# Helical minibinder design against a Propionivibrio GntR regulator

This site on a GntR-family DNA-binding transcriptional regulator from Propionivibrio poses a mixed chemical problem: hydrophobic side chains lie among charged residues and exposed backbone. A binder has to cover the greasy surface without stranding the polar groups around it. All structures and outcomes here are computed predictions, with nothing measured in a laboratory.

Target sequence: MTPTTINSAVADLSERLHREGGTTSAIIHDALRAAIITGELAPGQAISEVEISKRFAISRQPVREAFILLGQEKLIEVRPNRGTFIRKISVREVLDACFVREVIELAIVREVTKTRSAALIKKLRKNIASQKKVKTGDSRTFLELDEELHYLLAQNAKRDFAWEVTEKVKSQLNRVRFLTYDHATPIATLVAEHEAIVDAIEAGDADLAEKNMLHHMSEIYRSLPIMAEKYPGIFID

Starting 76-residue binder: DDDDDDDIELEQKLRMIRVFYRILRELLEVAKKRYKKKKKEGDDDGADEAKKMVKAYKKKMKAAKKEMKEIKEKLQ

The two are predicted to dock like this:
């Protein structure tokens, strides 16, 4: 038996595992990201690629891929000779994300208001109706519905790449938003702000839709300093 | 002081294992769907691989559940 024949069989298996690892990597990444955003995995907490790999798969590849993505989102950091840790929330990075989000989402909301799609408005109203039904304390479901509402706007404007950019930078912002729900910021207020945006879109008033969206997104500038003072151990900068 | 630090580490470990359990449950469902698909396609090798993954995820979920119970008992 030649080494080439053995290596071909191993290469074929590796390719099959990598395809499954891609799906597995996404599941691991999305779950870890959500847990970091909600604080279930705490700032400063150690996490181990080896320990996680032991629990999920016969190889470390899909976990390593998930960790690379989490690092690119600045949710984890490697500390030389100490391991990998969940990063604290960077006030500077939150503010940078806010800038990116505002530029993109204000432009998107103006575009969708010009087209004023009845199908989009129906989807937005359904999403808001779901937001109103979120049970007290279920901040995770509310965050998911909030993100869906903004995604629907980007999808309708055919700005999928812009959405991907905002998703990559919004992880730190979403950690703060999750902390503020029904603490510094009542969810009912956020729902009313969402309705005001959709009302302006339906009316075809792009200036009002932009103004209402900016008002909605500006809440973070009031709540971020409050959260950083209240929880100094989980913030940096 | 030492007891408080131990509890903090145990709480963090418990939360991490809860995250693992949820991931395993999702991976299990994907593996079950793959098994049914490969069976329908007549791909016996693919179905066997999926079935092995179903068994592996179930075993890991059981171990995670046991570990969570042990940690909860230590925190009481």
């Amino acid at each position: 038996m030649t080494p080439t024949t053995i290596n071909s069989a191993v290469a074929d298996l590796s390719e099959r595992l990598h395809r499954e690892g891609g799906t597995t990597s996404a599941i691991i990444h999305d779950a870890l990201r959500a847990a970091i955003i909600t604080g279930e995995l705490a700032p400063g907490q150690a996490i181990s690629e080896v320990e996680i790999s032991k629990r999920f798969a016969i190889s470390r590849q899909p976990v390593r891929e998930a960790f690379i993505l989490l690092g690119q989102e600045k949710l984890i950091e490697v500390r030389p000779n100490r391991g990998t840790f969940i990063r604290k929330i960077s006030v500077r990075e939150v503010l940078d994300a806010c800038f990116v989000r505002e530029v993109i989402e204000l432009a998107i909301v103006r575009e969708v208001t010009k087209t004023r799609s009845a199908a989009l408005i129906k989807k937005l109203r359904k999403n808001i109706a779901s937001q109103k039904k979120v049970k007290t304390g279920d901040s995770r479901t509310f965050l998911e519905l909030d993100e869906e509402l903004h995604y629907l706007l980007a999808q309708n404007a055919k700005r999928d790449f812009a959405w991907e950019v905002t998703e990559k930078v919004k992880s730190q912002l979403n950690r703060v938003r999750f902390l503020t729900y029904d603490h510094a910021t009542p969810i009912a207020t956020l729902v009313a702000e969402h309705e005001a945006i959709v009302d302006a879109i339906e009316a075809g008033d792009a200036d009002l839709a932009e103004k209402n969206m900016l008002h909605h997104m500006s809440e973070i500038y009031r709540s971020l300093p409050i959260m950083a003072e209240k929880y100094p151990g989980i913030f940096i900068d | 002081d030492d007891d408080d630090d131990d509890d903090i580490e145990l709480e963090q470990k418990l939360r991490m294992i809860r995250v693992f359990y949820r991931i395993l449950r999702e991976l299990l469902e994907v593996a079950k769907k793959r098994y049914k698909k490969k069976k329908k396609e007549g791909d016996d090798d693919g179905a066997d691989e999926a079935k092995k993954m179903v068994k592996a995820y179930k075993k890991k979920m059981k171990a995670a559940k046991k570990e969570m119970k042990e940690i909860k008992e230590k925190l009481q």

Each variant mutates the template, the best binder so far. Mutated residues always belong to the binder.

## 1. F20->H, R34->I, K60->D

F20, on helix 1, rests against target I52, R55 and F56. K60, on helix 2, hydrogen-bonds to the target K54 backbone, while R34 has no steady partner. Predicted binding is greatly reduced. H20 keeps only target R55, D60 loses the hydrogen bond, and I34 reaches target L17. Histidine may be too polar for this patch, though its effect is not isolated.

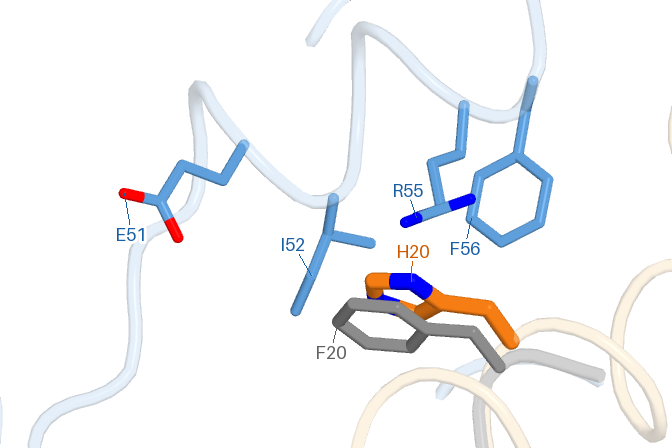
F20->H near target I52, R55 and F56, with the old side chain gray, the new one orange and target residues blue. Here and below, any dashes link polar atoms that lie close in one sampled model; the description keeps to bonds found in a majority of the models.

## 2. F20->W, K60->R

Both F20 and K60 lean on target R55. Predicted binding is essentially unchanged. W20 retains the phenylalanine's contacts and adds target L32, but R60 lacks the backbone bond and binder I23 leaves target I28. The patch seems to accommodate a larger ring.

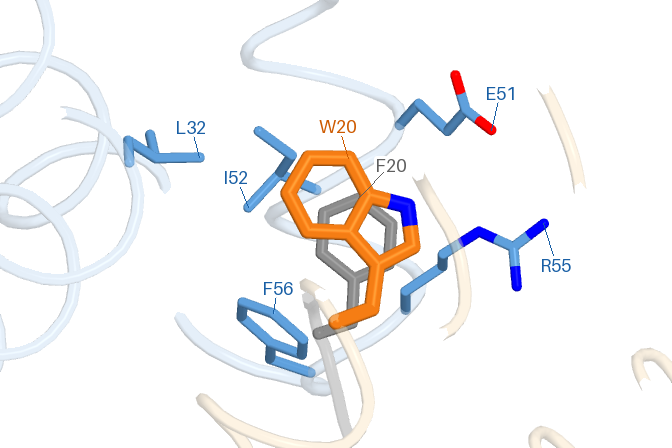
F20->W near target L32, I52, R55 and F56.

## 3. Y57->H, A63->I

On helix 2, Y57 grazes target F56 and A63 makes no steady contact. The modelled interface improves, and both mutations enter the template. H57 hydrogen-bonds to the target F56 backbone, plausibly because the shorter side chain places a donor well. I63 stays off the target, but an indirect contribution remains possible.

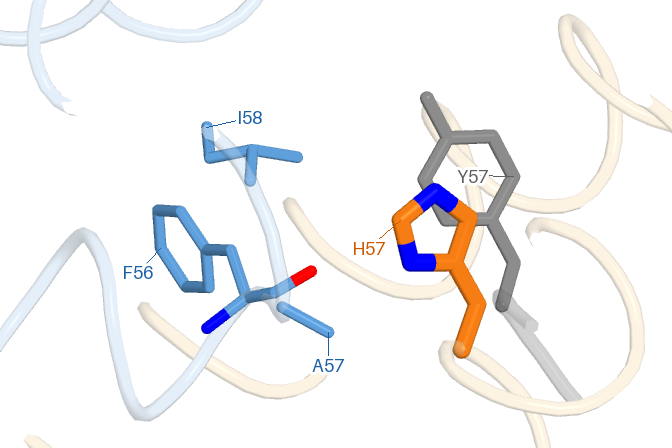
Y57->H near target F56, A57 and I58.

## 4. D7->R, R15->N, A64->T

R15 lies against target E40, whereas D7 and A64 lack steady partners. Predicted affinity stays about level, so the template stands. N15 still meets target E40 and T64 brushes target R55, suggesting that position 15 does not need a positive charge.

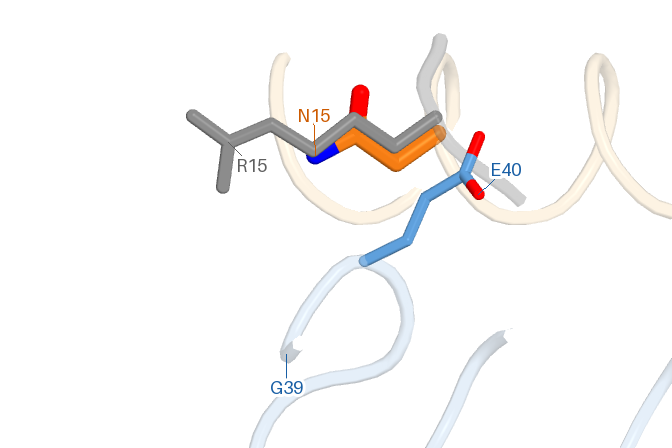
R15->N near target G39 and E40.

## 5. R15->Y, K37->V, E67->F

R15 touches target E40, K37 is off the interface, and E67 on helix 2 forms a salt bridge with target R55. The modelled interaction gets much weaker, with no reliable placement of the binder. Phenylalanine cannot replace that charge pair, which is one plausible cause.

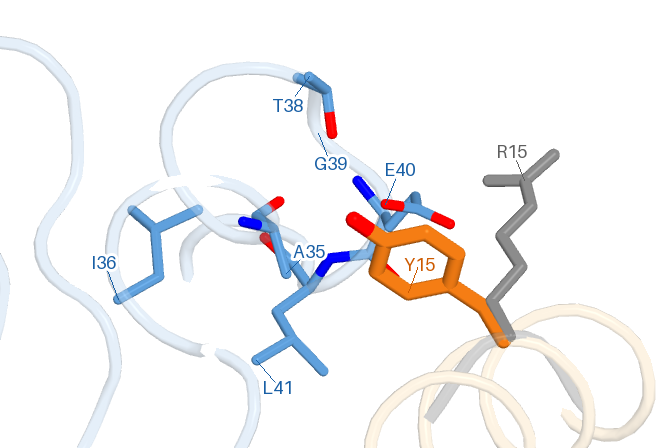
R15->Y overlaid on the template's pose, near target G39, E40 and L41.

## 6. E26->G, L27->F

On helix 1, E26 touches target I27, and L27 meets target T24, I27, F56 and I58. Predicted affinity is far lower. F27 picks up target I28, but the binder shifts and its H57 loses the backbone bond. The bulkier ring may displace the helix, while glycine may loosen it.

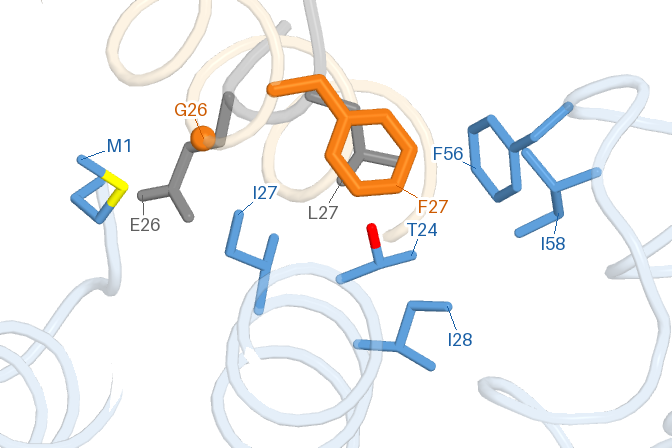
L27->F and E26->G near target T24, I27, I28 and F56.

## 7. V19->N, E26->I, K60->Y

V19 nestles among target A35, E40 and L41, E26 touches target I27, and K60 bonds to the target K54 backbone. The modelled interface deteriorates sharply, leaving no trustworthy arrangement to inspect. Burying a polar amide at position 19 could be costly, though either other mutation may contribute.

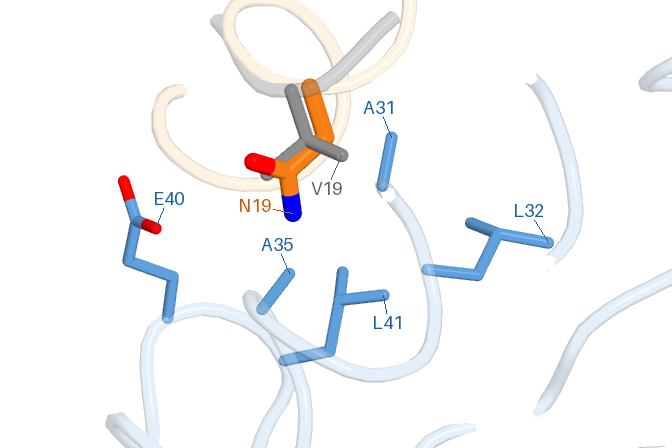
V19->N overlaid on the template's pose, near target A35, E40 and L41.

## 8. R34->H, K60->Q

R34 skims target E20, while K60 contacts target K54, R55 and A57. There is little change in predicted binding. H34 has no steady partner and Q60 keeps only target R55, so the lysine's backbone bond looks dispensable.

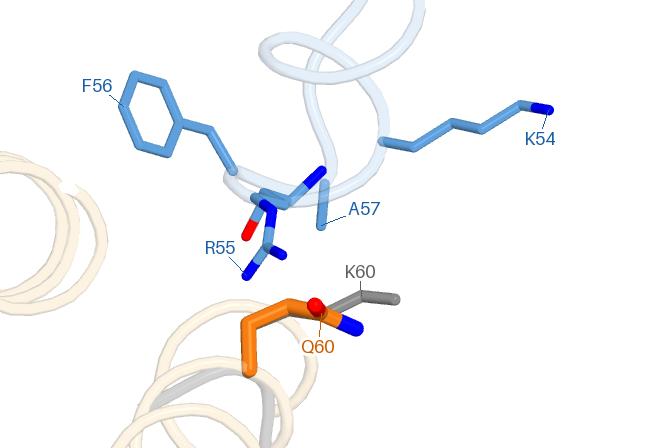
K60->Q near target K54, R55 and A57.

## 9. K13->R, R15->D, A64->T

Of these, only R15 steadily touches the target, at E40. Predicted affinity is higher, and this variant becomes the template. R13 forms a salt bridge with target E51 despite the like charge of target R55 nearby. T64 hydrogen-bonds to that same R55, and D15 hardly reaches target E40. The new polar links probably help, although T64 brought no gain with different companions in variant 4.

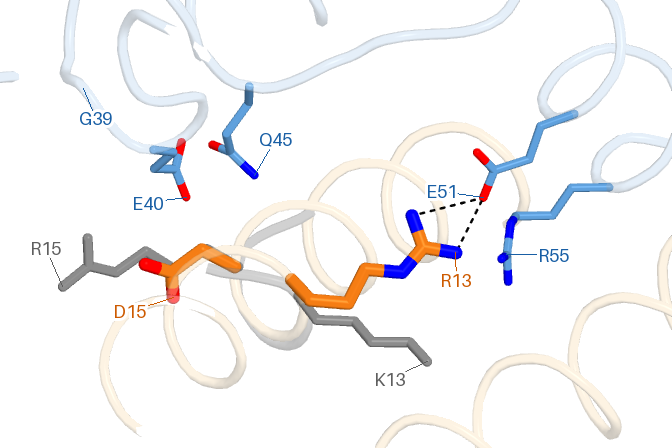
K13->R and R15->D near target E40, E51 and R55.

## 10. F20->Y, K60->R

F20 covers target I52, R55 and F56, and K60 bonds to the target K54 backbone. The modelled interaction is about as strong as before. Y20 keeps the same neighbours, and R60 adds a bond to the target R55 backbone. An extra hydrogen bond may gain little where water competes for it.

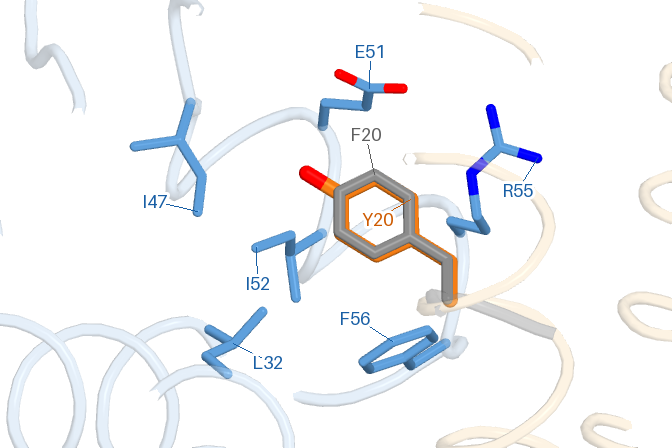
F20->Y near target I52, R55 and F56.

## 11. D15->N, F20->M, E26->Q

D15 grazes target E40, F20 occupies the patch at target I52 and F56, and E26 meets target I27. Predicted binding holds roughly steady. M20 and Q26 preserve those contacts, N15 bonds to the target E40 backbone, and binder H57 loses its bond. Position 20 apparently needs nonpolar bulk more than aromaticity.

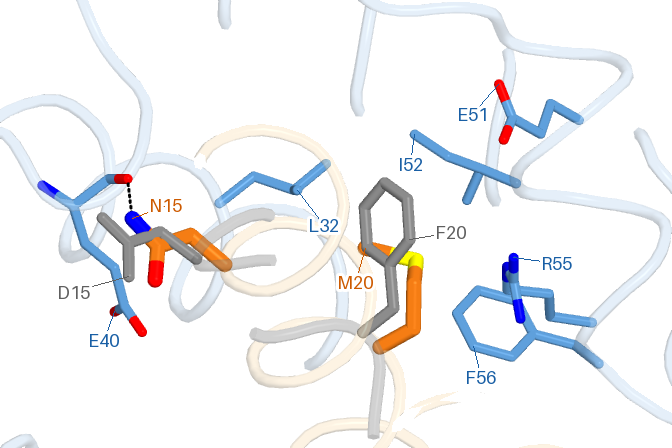
F20->M and D15->N near target E40, I52, R55 and F56.

## 12. I23->M, M53->I

I23 sits among target I28, A31, L32 and F56, while M53 lightly touches target A57 and I58. Predicted binding is severely reduced. M23 keeps the same partners, I53 has none, and binder K60 loses its backbone bond. These contacts do not explain so large a drop, though isoleucine's branched shape may matter at position 23.

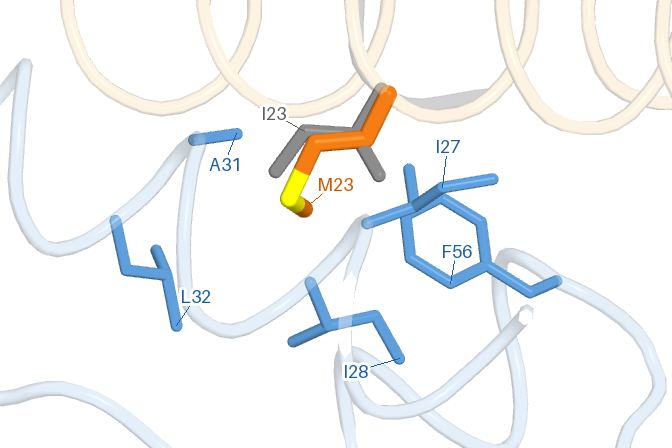
I23->M near target I28, A31, L32 and F56.

## 13. F20->E, E67->N

F20 lies on target I52, R55 and F56, and E67 pairs with that arginine. Predicted affinity is much lower, and the binder's position becomes uncertain. Putting a carboxylate on hydrophobic surface and removing a salt bridge are both likely penalties.

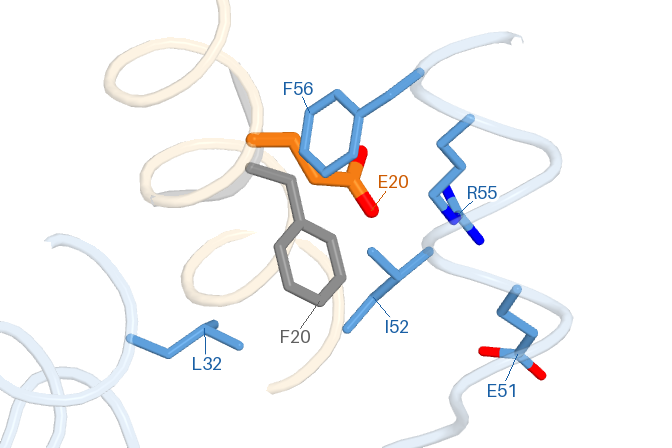
F20->E near target E51, I52, R55 and F56.

## 14. D15->F, T64->V, E67->K

D15 skims target E40, while T64 and E67 both engage target R55. The modelled interface deteriorates badly, with no dependable docking. Valine lacks threonine's hydroxyl, and lysine would be expected to repel the arginine.

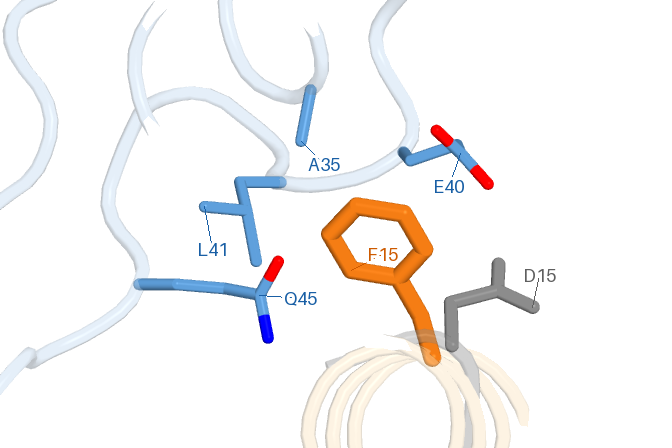
D15->F overlaid on the template's pose, near target E40, L41 and Q45.

## 15. L24->M, K60->E

L24 rests on target F56, and K60 contacts target K54, R55 and A57. Predicted affinity scarcely moves. M24 holds target F56 and adds target R55, which is also E60's only partner. Methionine seems an adequate nonpolar substitute, and position 60 here tolerates even charge reversal.

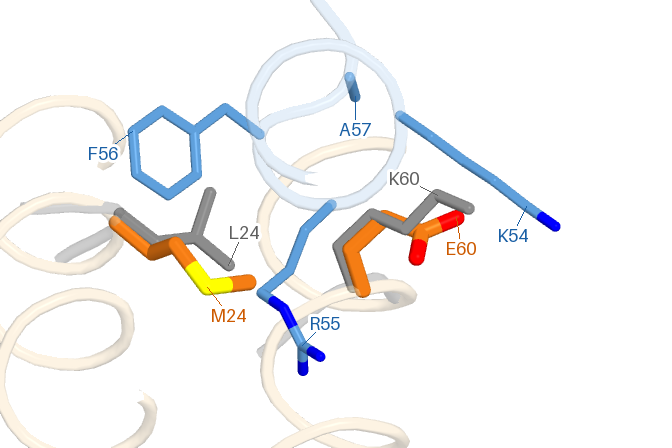
K60->E and L24->M near target K54, R55 and F56.

## 16. L24->K, E26->Y

L24 covers target F56, and E26 adjoins target I27. The modelled interaction becomes far weaker, and no credible complex emerges. A charge against the target's phenyl ring is a likely liability, though the tyrosine could also fit poorly.

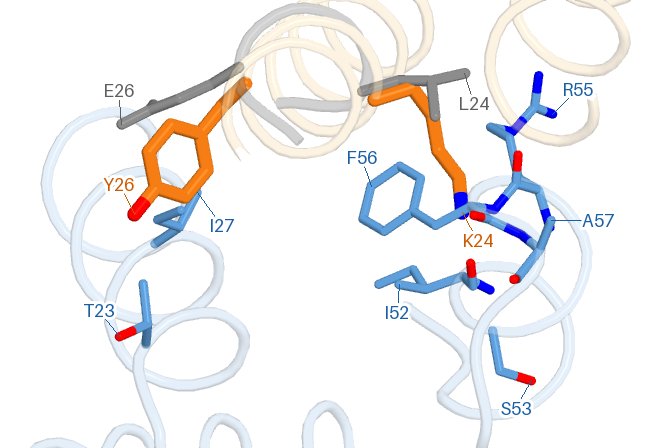
E26->Y and L24->K overlaid on the template's pose, near target I27, R55 and F56.

## 17. F20->I, L27->I, E67->K

F20 and L27 both touch target F56, while E67 pairs with target R55. Predicted binding is drastically reduced, leaving the contacts unresolved. Charge reversal is again a suspect, and the two beta-branched side chains may suit the helix less well.

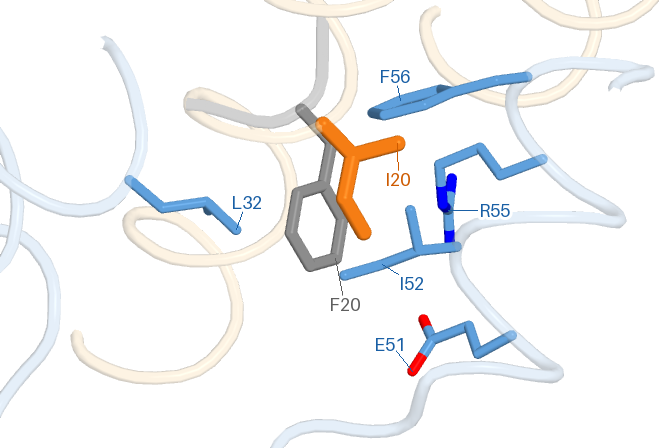
F20->I overlaid on the template's pose, near target I52, R55 and F56.

## 18. R13->L, F20->V

R13 pairs with target E51, and F20 meets target I52, R55 and F56. Predicted affinity is lower. L13 gives up the salt bridge and binder H57 loses its backbone bond. V20 keeps the same neighbours but probably covers them less fully, so either mutation could be responsible.

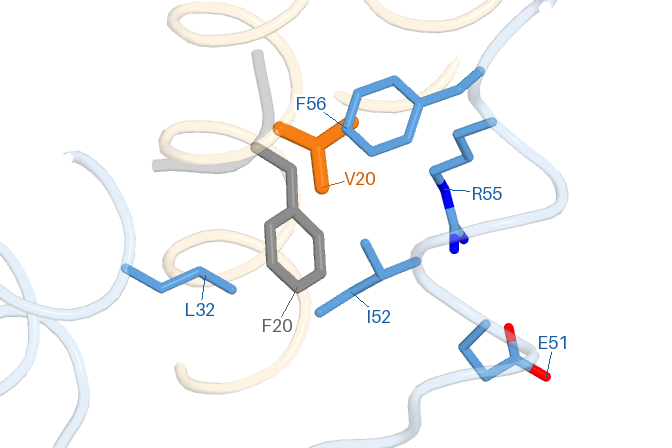
F20->V near target I52, R55 and F56.

## What the predictions favor

The best design overall is variant 9, which carries K13->R, R15->D, Y57->H, A63->I and A64->T. Its interface is confidently modelled, and predicted binding is improved over the start.

Final sequence: DDDDDDDIELEQRLDMIRVFYRILRELLEVAKKRYKKKKKEGDDDGADEAKKMVKAHKKKMKITKKEMKEIKEKLQ

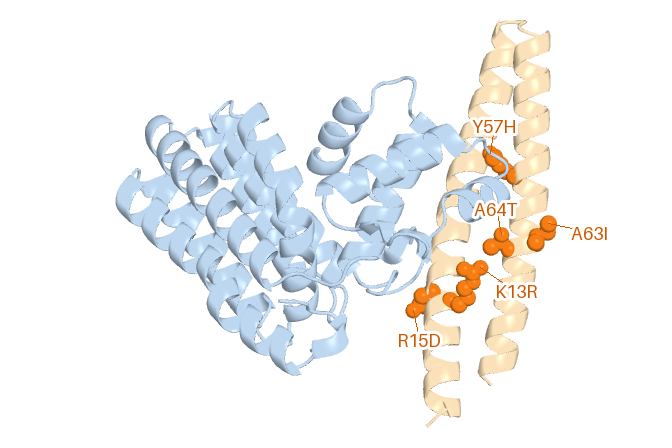
The final complex, with the target pale blue, the binder pale orange and side chains that differ from the start as orange spheres.

The predictions favor a nonpolar face on binder helix 1, with V19 against target A35 and L41, and F20, I23, L24 and L27 around target F56. Position 20 accepts phenylalanine, tryptophan, tyrosine or methionine, and position 24 accepts leucine or methionine. Binder V19, I23 and L27 are best retained.

Around this core, the predictions favor polar partners: binder R13 for target E51, binder R22 (never varied) for target E40, binder H57 for the target F56 backbone, and binder T64 and E67 for target R55. Position 26 does well with glutamate or glutamine, while positions 15 and 60 take several polar side chains.

Changes to avoid include replacing binder E67, putting histidine, glutamate or a beta-branched residue at 20, adding charge at 24, and placing aromatics at 15. Each accompanies weaker predicted binding, but always alongside other mutations, so individual blame remains an inference.